Engineer: The target is an archaeal HTH dtxR-type domain-containing protein, possibly just one domain of it, and the site lies mostly on its helices. The binder is a nanobody.

Target sequence: MRKAKDYLLTIYTLQRKYKVARVRDVANYLGLTKAAVTITVKGLVRRGLVKHERYSYIELTPQGESLAVPLYTSAQRLAAIFRELGMSSAIARSTAEYIVVSAPGNVLSQFLTALEAFKKGG

Starting nanobody: EVQLVESGGGLVQTGGSLRLSCTASGSISDFFFVGWYRQVPGTQYELVAGILGPDNIDYEDSVKGRFTISRDNAKNTLYLQMNSLKPEDTGMYYCAGADLDAVTGSWGQGTQVTVSS

Folding the sequences together gives this model.
Amino acid sequence: MRKAKDYLLTIYTLQRKYKVARVRDVANYLGLTKAAVTITVKGLVRRGLVKHERYSYIELTPQGESLAVPLYTSAQRLAAIFRELGMSSAIARSTAEYIVVSAPGNVLSQFLTALEAFKKGG
Amino acid sequence: EVQLVESGGGLVQTGGSLRLSCTASGSISDFFFVGWYRQVPGTQYELVAGILGPDNIDYEDSVKGRFTISRDNAKNTLYLQMNSLKPEDTGMYYCAGADLDAVTGSWGQGTQVTVSS
């Protein structure tokens, strides 16, 4: 489901920008309540993708990081291409993130390959 | 789901080379992403090199030109060729894979690389 990927991408993004990811920061980033975020984070803890204790930061486990890194890397590549095409940085980033968390893996793979081939030829 | 087992680590002098291997219990072609991470204990994991999809390769800046990632789908094996090793390359190296559709991540047990002066 897109929800888990959205959260993993967001947690990793916040960690890279601010060193830590807190429930409040995830909630603000995704436009959700802290309560909704807490429920989803508990599900991610059960799946072994994150660790979270009360009053502490959300931390990716190695398994969670192995998912978050390719999501983040793919989003960065798409956003860069979108900016080259003339999109503002904010719209380029949000559009790239939406595509990355929503697309099936094989679709995302073909999309990235096609865009890189087009950029090289153009 | 898929088990990853690393090998090929060891002690090597500055300027030396090592080749890491990672064998998967299942098909590595099913992963959207495969890659190598490294860690000095007490620090965050650092992505050293990764393959997105069929052949989209990315390297951490400090290893570009020295390290080469590759895979052999017939052998279900991922490789990291490490040349011109430096003491700062010392760390535990982990093989990892991601299935974005199942939303599962695989992470090996690691192989130690130690580069001495």
């Amino acid at each position: 489901m897109r929800k888990a990927k959205d959260y993993l991408l967001t947690i990793y993004t916040l960690q890279r920008k601010y060193k830590v990811a807190r429930v409040r920061d995830v909630a603000n980033y995704l436009g959700l309540t802290k309560a909704a975020v807490t429920i989803t984070v508990k599900g991610l803890v059960r799946r072994g993708l994150v660790k979270h204790e009360r009053y502490s930061y959300i931390e990716l486990t190695p398994q969670g990081e192995s998912l978050a890194v390719p999501l983040y890397t793919s989003a960065q590549r798409l956003a860069a291409i979108f900016r080259e095409l003339g999109m503002s940085s904010a719209i380029a980033r949000s559009t790239a993130e939406y595509i990355v968390v929503s697309a099936p893996g094989n679709v995302l793979s073909q999309f990235l390959t096609a865009l890189e081939a087009f950029k090289k030829g153009g | 789901e898929v088990q990853l087992v690393e090998s090929g680590g060891g002690l090597v002098q500055t300027g030396g080379s090592l080749r890491l291997s990672c064998t998967a219990s299942g098909s590595i072609s099913d992963f959207f992403f495969v890659g190598w991470y490294r860690q000095v204990p007490g620090t965050q994991y650092e992505l050293v090199a990764g393959i997105l999809g069929p052949d989209n390769i990315d390297y951490e800046d400090s290893v570009k030109g020295r390290f080469t990632i590759s895979r052999d789908n017939a052998k279900n094996t991922l490789y990291l060729q490490m040349n011109s090793l430096k003491p700062e390359d010392t760390g535990m190296y982990y093989c990892a894979g991601a299935d974005l559709d199942a939303v599962t991540g695989s992470w090996g047990q690691g192989t130690q690389v130690t580069v001495s002066s």

Analyst: Every structure and binding outcome here is computed, not measured. Residues are numbered sequentially along each chain, not by an antibody scheme. Each design is compared with the working design, the best so far.

Engineer: With asparagine in place of Gly97 in the binder's CDR3, does binding go down?

Analyst: Yes, predicted binding goes down. Either residue only grazes target Ser66, but binder Leu100 loses its backbone hydrogen bond to target Lys5. Adding a side chain may disturb a loop shape that glycine allows.

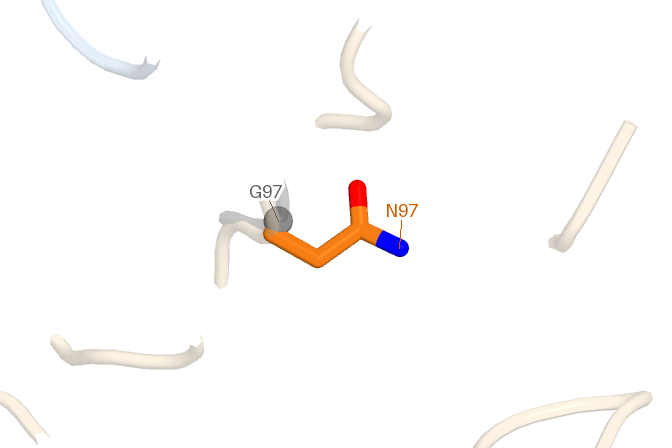
Asparagine in place of binder Gly97, with the old residue gray, the new orange, and no target residue (blue in other close-ups) near enough to draw. Only one of the repeated predictions is pictured each time, with dashes for its possible hydrogen bonds; the text goes by what most predictions agree on, which may be fewer bonds.

Engineer: With tyrosine in place of Gly105 in CDR3, how does the binder compare?

Analyst: It is predicted to bind far worse. The glycine lightly touches target Gln63, Ser66 and Leu67. Tyrosine packs against target Leu49 and Gln63, while binder Tyr37 shifts from target Val69 to Ser66, suggesting that the ring pushes the binder out of position.

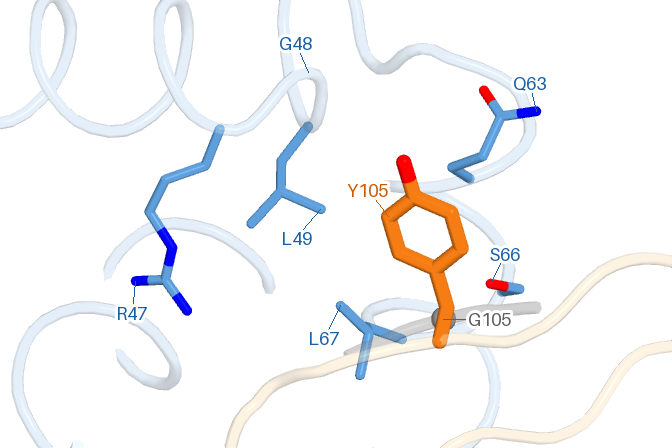
Tyrosine in place of binder Gly105, with target Arg47, Leu49, Gln63, Ser66 and Leu67.

Engineer: Does lysine in place of Val103 in CDR3 retain, exceed or fall short of the working design's binding?

Analyst: It falls far short in the prediction. Valine rests against target Lys5 and Arg47, with a backbone hydrogen bond to the latter. The lysine design has no reliable pose; a positive charge is plausibly unwelcome between two others.

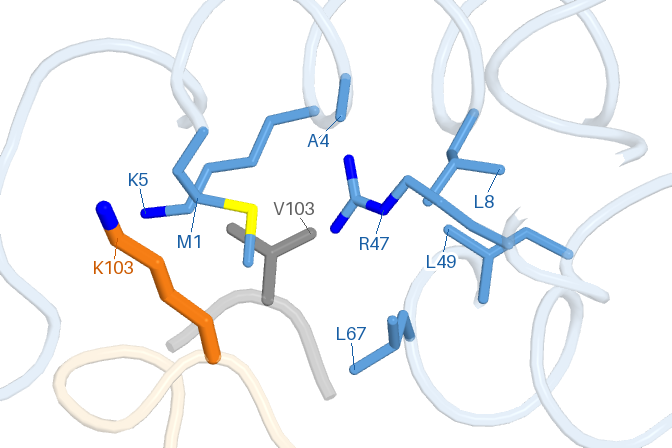
Lysine in place of binder Val103, with target residues including Lys5, Leu8, Arg47 and Leu67.

Engineer: Do lysine in place of Asn56 and glutamate in place of Asp58, both in CDR2, affect binding?

Analyst: They seem to: predicted binding weakens greatly. Asn56 hydrogen-bonds to target Arg77. Lysine forms a salt bridge with target Glu116 but brings its charge close to target Arg77 and Lys120. Glutamate packs against target Thr73, which aspartate only brushes. Repulsion may outweigh the gains, though neither substitution is isolated.

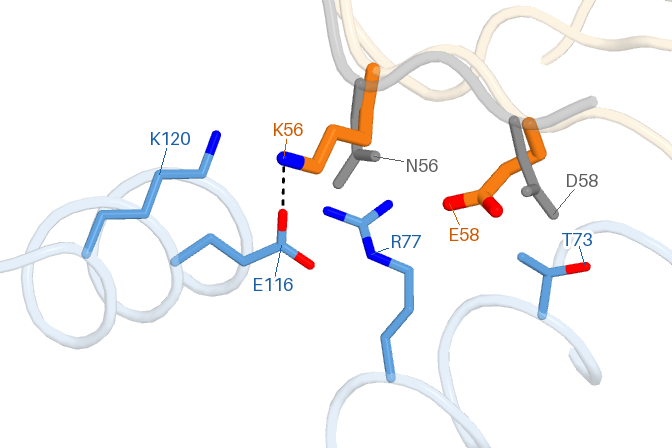
Lysine and glutamate in place of binder Asn56 and Asp58, with target Thr73, Arg77, Glu116 and Lys120.

Engineer: Rate serine in place of Gly53 in CDR2 with leucine in place of Ala96 in CDR3: helps, hurts or neutral?

Analyst: The pair hurts predicted binding. Both positions start with faint contacts. Serine gains a backbone hydrogen bond to target Ser109, and leucine packs against target Ser66 and Pro70. However, binder Phe32 loses its packing against target Pro70, Leu108 and Ser109, so the new contacts may come at the expense of the existing fit.

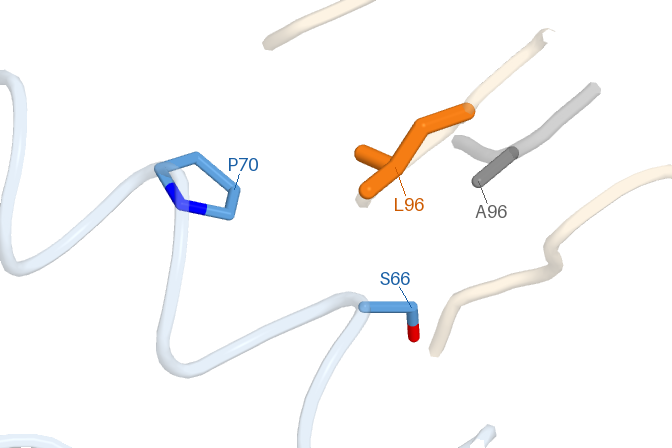
Leucine in place of binder Ala96, with target Ser66 and Pro70.

Engineer: Does the binder hold more tightly with leucine in place of its Gly105?

Analyst: No, computed binding is much weaker. Glycine lies close to the target helix at Gln63, Ser66 and Leu67, and leucine yields no dependable pose. As with tyrosine, there is probably too little room.

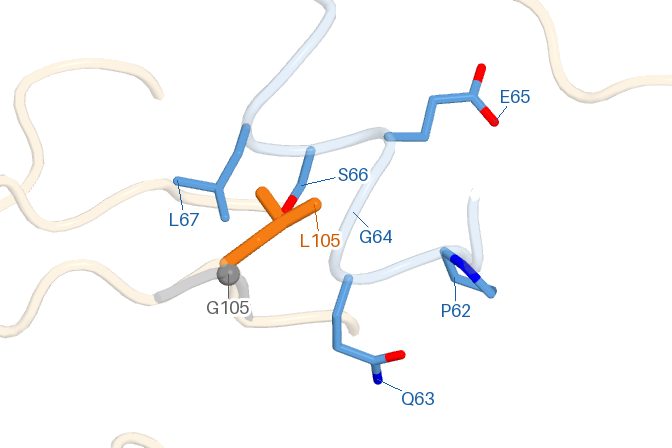
Leucine in place of binder Gly105, laid onto the earlier pose, with target Pro62 through Leu67.

Engineer: With alanine in place of Thr104 in CDR3, does binding drop?

Analyst: Yes, predicted binding drops sharply. Threonine only skims target Leu67, yet the alanine design cannot be placed with confidence. The contacts do not explain this.

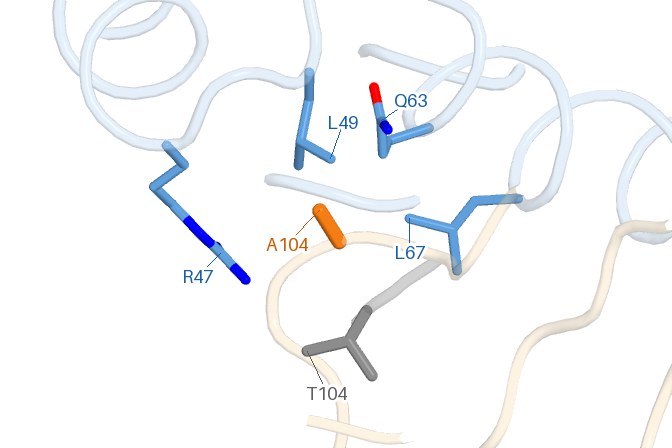
Alanine in place of binder Thr104, laid onto the earlier pose, with target Arg47, Leu49, Gln63 and Leu67.

Engineer: How does the binder compare with valine in place of Phe33 in CDR1 and tryptophan in place of Leu100 in CDR3?

Analyst: It is expected to bind far worse. Phe33 sits against target Pro70, while Leu100 meets target Leu71 and makes the backbone bond to target Lys5. No trustworthy pose emerges for the pair. Valine may be too short, tryptophan too bulky, or both.

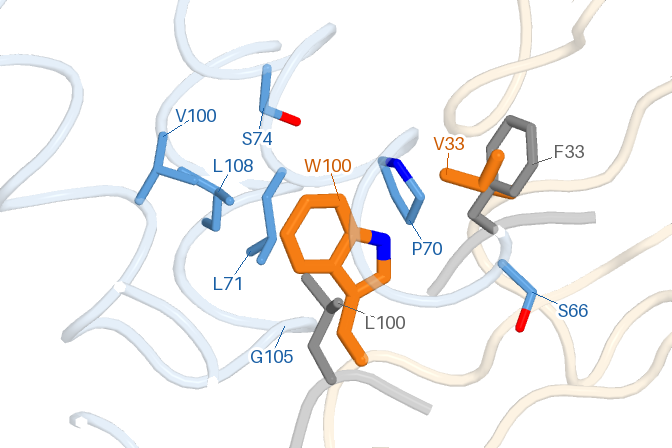
Valine and tryptophan in place of binder Phe33 and Leu100, with target residues including Pro70, Leu71 and Leu108.

Engineer: Does proline in place of Asp101 in CDR3 match, exceed or fall short of the working design?

Analyst: Its modelled binding falls far short. Aspartate lies against target Pro104 and hydrogen-bonds to the backbone of target Gly105, at the start of a helix, where negative charge is often favorable. Proline's side chain cannot make that bond and restricts the loop, which may explain why no clear pose appears.

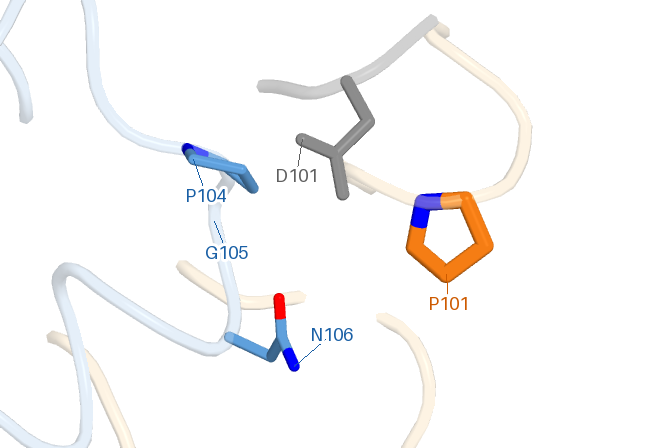
Proline in place of binder Asp101, laid onto the earlier pose, with target Pro104, Gly105 and Asn106.

Engineer: Tell me whether glycine in place of Asp58 in CDR2, with aspartate in place of Gly97 in CDR3, affects binding.

Analyst: It seems to: predicted binding is much weaker. Binder Asp58 only brushes target Thr73 and Arg77, as Gly97 does target Ser66, yet the new pose is uncertain. This fits a preference for glycine at 97, but either substitution could be responsible.

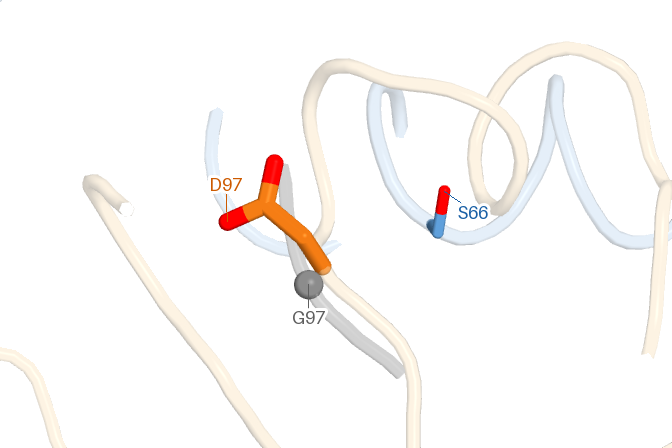
Aspartate in place of binder Gly97, laid onto the earlier pose, with target Ser66.

Engineer: Is glutamine in place of binder Gly105 helpful, harmful or neutral?

Analyst: Very harmful to predicted binding. Glycine's close approach to target Gln63, Ser66 and Leu67 gives way to an unresolved pose. A polar side chain fares like the aromatic and aliphatic ones, pointing to size or backbone shape as the obstacle.

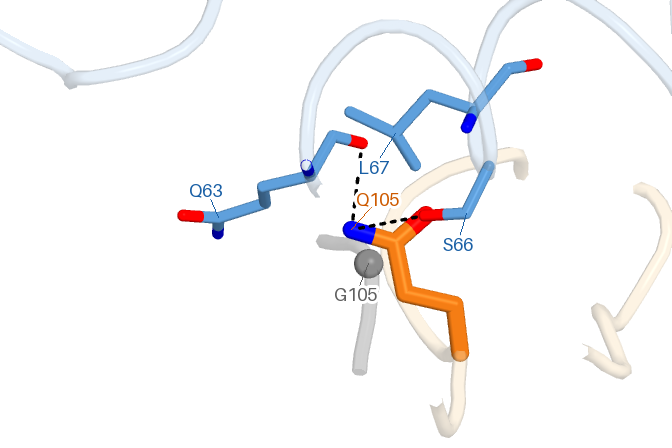
Glutamine in place of binder Gly105, with target Gln63, Ser66 and Leu67.

Engineer: Does methionine in place of Ile57 in CDR2 tighten binding?

Analyst: No, computed binding is essentially unchanged. Both residues hardly reach target Arg77, so little seems at stake. The starting sequence remains the working design.

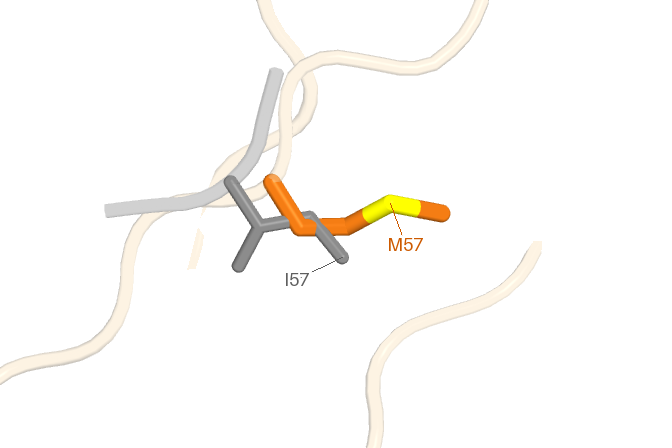
Methionine in place of binder Ile57, with no target residue near enough to draw.

Engineer: With isoleucine in place of Asn56 in CDR2 and arginine in place of Ala102 in CDR3, does binding go down?

Analyst: No, predicted binding goes up instead. Isoleucine trades the hydrogen bond to target Arg77 for packing against that residue and target Leu112. Binder Asp58 gains a salt bridge to Arg77, and binder Phe32 reaches Leu112. Arginine, like alanine, only grazes target Arg47. The contacts suggest a benefit from nonpolar packing at 56, but the credit cannot be divided. Both substitutions enter the working design.

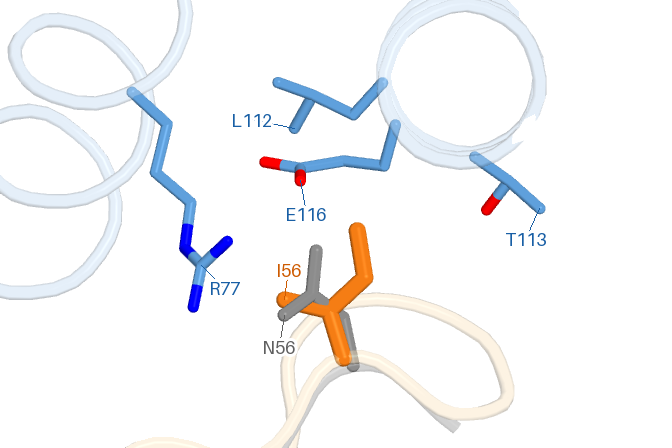
Isoleucine in place of binder Asn56, with target Arg77, Leu112, Thr113 and Glu116.

Engineer: How does histidine in place of Phe33 in CDR1 compare with that design?

Analyst: It is predicted to bind better, and is carried forward. Histidine keeps the packing against target Pro70, while binder Phe32 loses target Leu112 and binder Leu52 loses target Pro70 and Thr73. A smaller, more polar ring may suit this spot, but the contacts do not account for the gain.

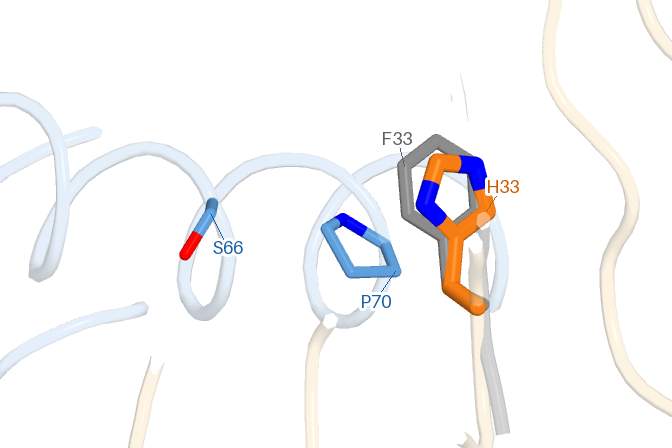
Histidine in place of binder Phe33, with target Ser66 and Pro70.

Engineer: With tryptophan in place of both Arg102 and Thr104 in CDR3, does binding match, exceed or fall short of the working design's?

Analyst: It falls far short, as modelled. In the working design, Arg102 now makes a backbone hydrogen bond to target Arg47, and Thr104 skims target Leu67. The new design has no convincing pose, perhaps because one or both large rings crowd the loop.

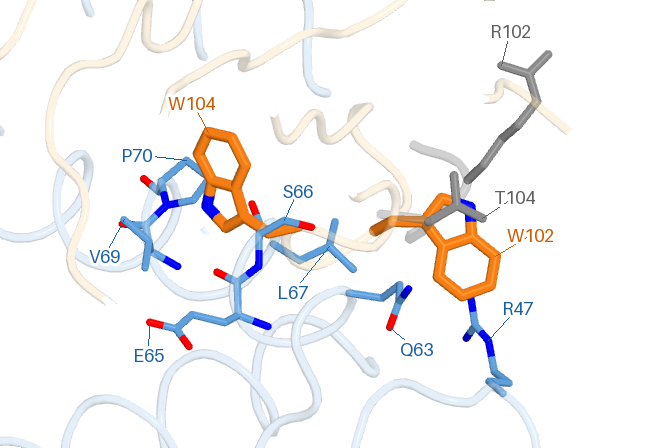
Tryptophan in place of binder Arg102 and Thr104, laid onto the earlier pose, with target residues including Arg47, Gln63 and Leu67.

Engineer: Does asparagine in place of Asp99 in CDR3 affect binding?

Analyst: It doesn't appear to in the prediction. Either residue has only marginal contact with target Leu67, so the charge seems dispensable. The working design keeps aspartate.

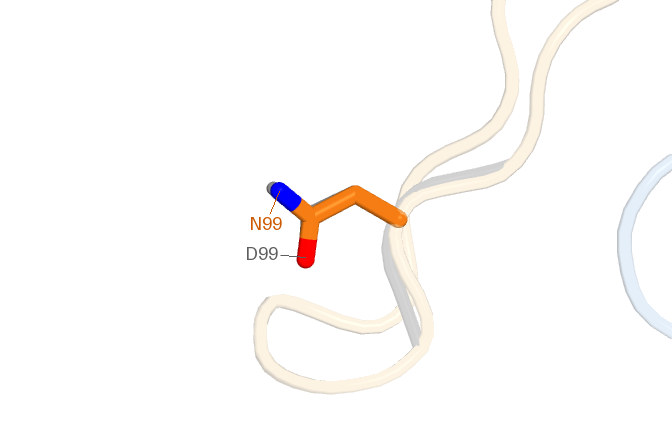
Asparagine in place of binder Asp99, with no target residue near enough to draw.

Engineer: Rate leucine in place of binder Gly105, this time in the current working design.

Analyst: It hurts predicted binding severely. Glycine still lies beside target Gln63, Ser66 and Leu67, and leucine again leaves the pose uncertain. The substitutions elsewhere apparently make no room for it.

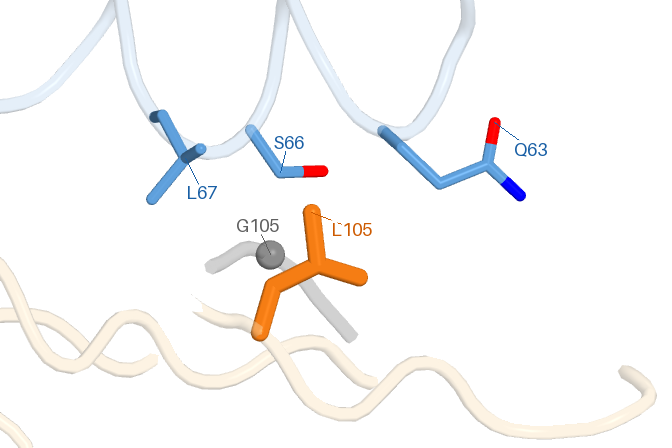
Leucine in place of binder Gly105, with target Gln63, Ser66 and Leu67.

Engineer: Is binding tighter with glutamate in place of Ile57 in CDR2?

Analyst: No, predicted binding is about the same. Like isoleucine, glutamate scarcely touches target Arg77, and no salt bridge forms despite their opposite charges. Isoleucine stays.

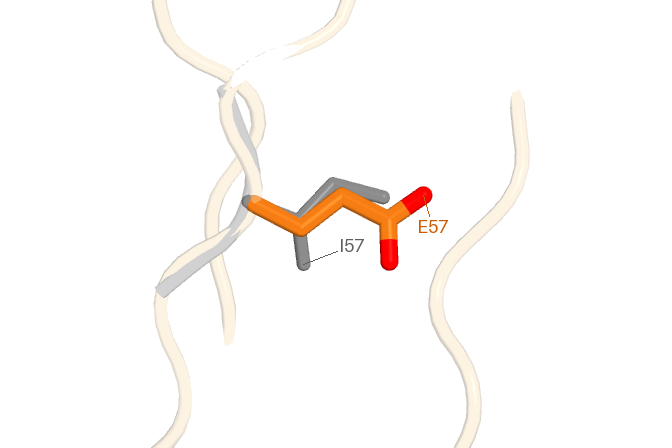
Glutamate in place of binder Ile57, with no target residue near enough to draw.

Engineer: With histidine in place of Phe32 in CDR1, does binding drop?

Analyst: No, predicted binding rises, and the substitution is kept. Phenylalanine packs against target Pro70, Gly105, Leu108 and Ser109, whereas histidine retains only target Gly105. In CDR2, however, Leu52 gains packing against target Ser109, Asp55 a hydrogen bond to target Thr113, and Ile57 a backbone hydrogen bond to target Arg77. The smaller ring may let that loop settle closer.

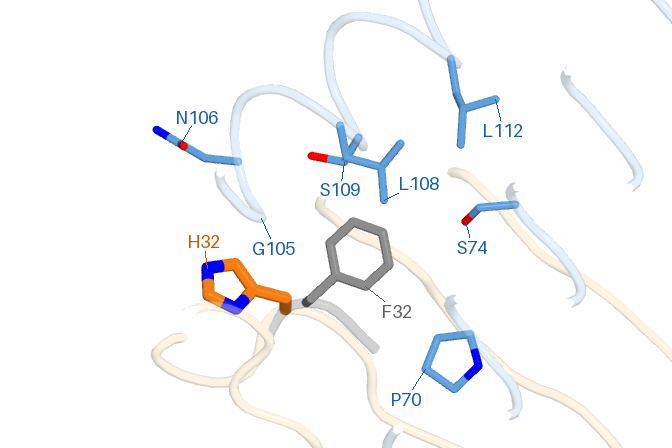
Histidine in place of binder Phe32, with target residues including Pro70, Gly105, Leu108 and Ser109.

Engineer: Which design is best overall?

Analyst: The one with histidine in place of both Phe32 and Phe33, isoleucine in place of Asn56 and arginine in place of Ala102. It is predicted to bind far better than the start, with a confidently modelled interface.

Its sequence: EVQLVESGGGLVQTGGSLRLSCTASGSISDFHHVGWYRQVPGTQYELVAGILGPDIIDYEDSVKGRFTISRDNAKNTLYLQMNSLKPEDTGMYYCAGADLDRVTGSWGQGTQVTVSS

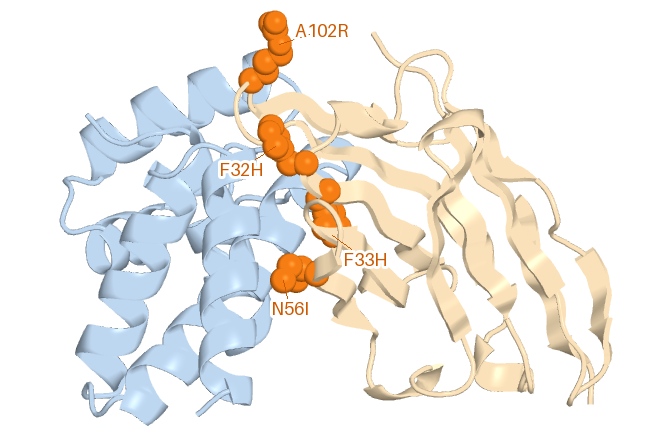
The whole final complex, with the target pale blue, the binder pale orange and the side chains that differ from the start as orange spheres.

Engineer: What does this target want from a binder?

Analyst: The predictions favor histidine over phenylalanine at binder positions 32 and 33, facing target Gly105 and Pro70. In CDR2 they favor nonpolar Ile56 against target Arg77 and Leu112, at least alongside binder Arg102, with acidic Asp58 pairing with Arg77. Framework residues Tyr37, Tyr45, Leu47 and Trp107 supply aromatic and aliphatic packing along the target helix from Pro62 to Val69.

In CDR3 they favor keeping aliphatic Leu100 against target Leu71, Asp101 as a hydrogen-bond acceptor for target Gly105, and small, uncharged Val103 near target Lys5 and Arg47. Binder Gly97, Thr104 and especially Gly105 look best left alone despite their faint contacts, whereas positions 57 and 99 tolerate the substitutions tried. The predictions argue against added bulk in CDR3, proline at 101, and lysine beside the target's positive charges, at binder position 103 and probably 56.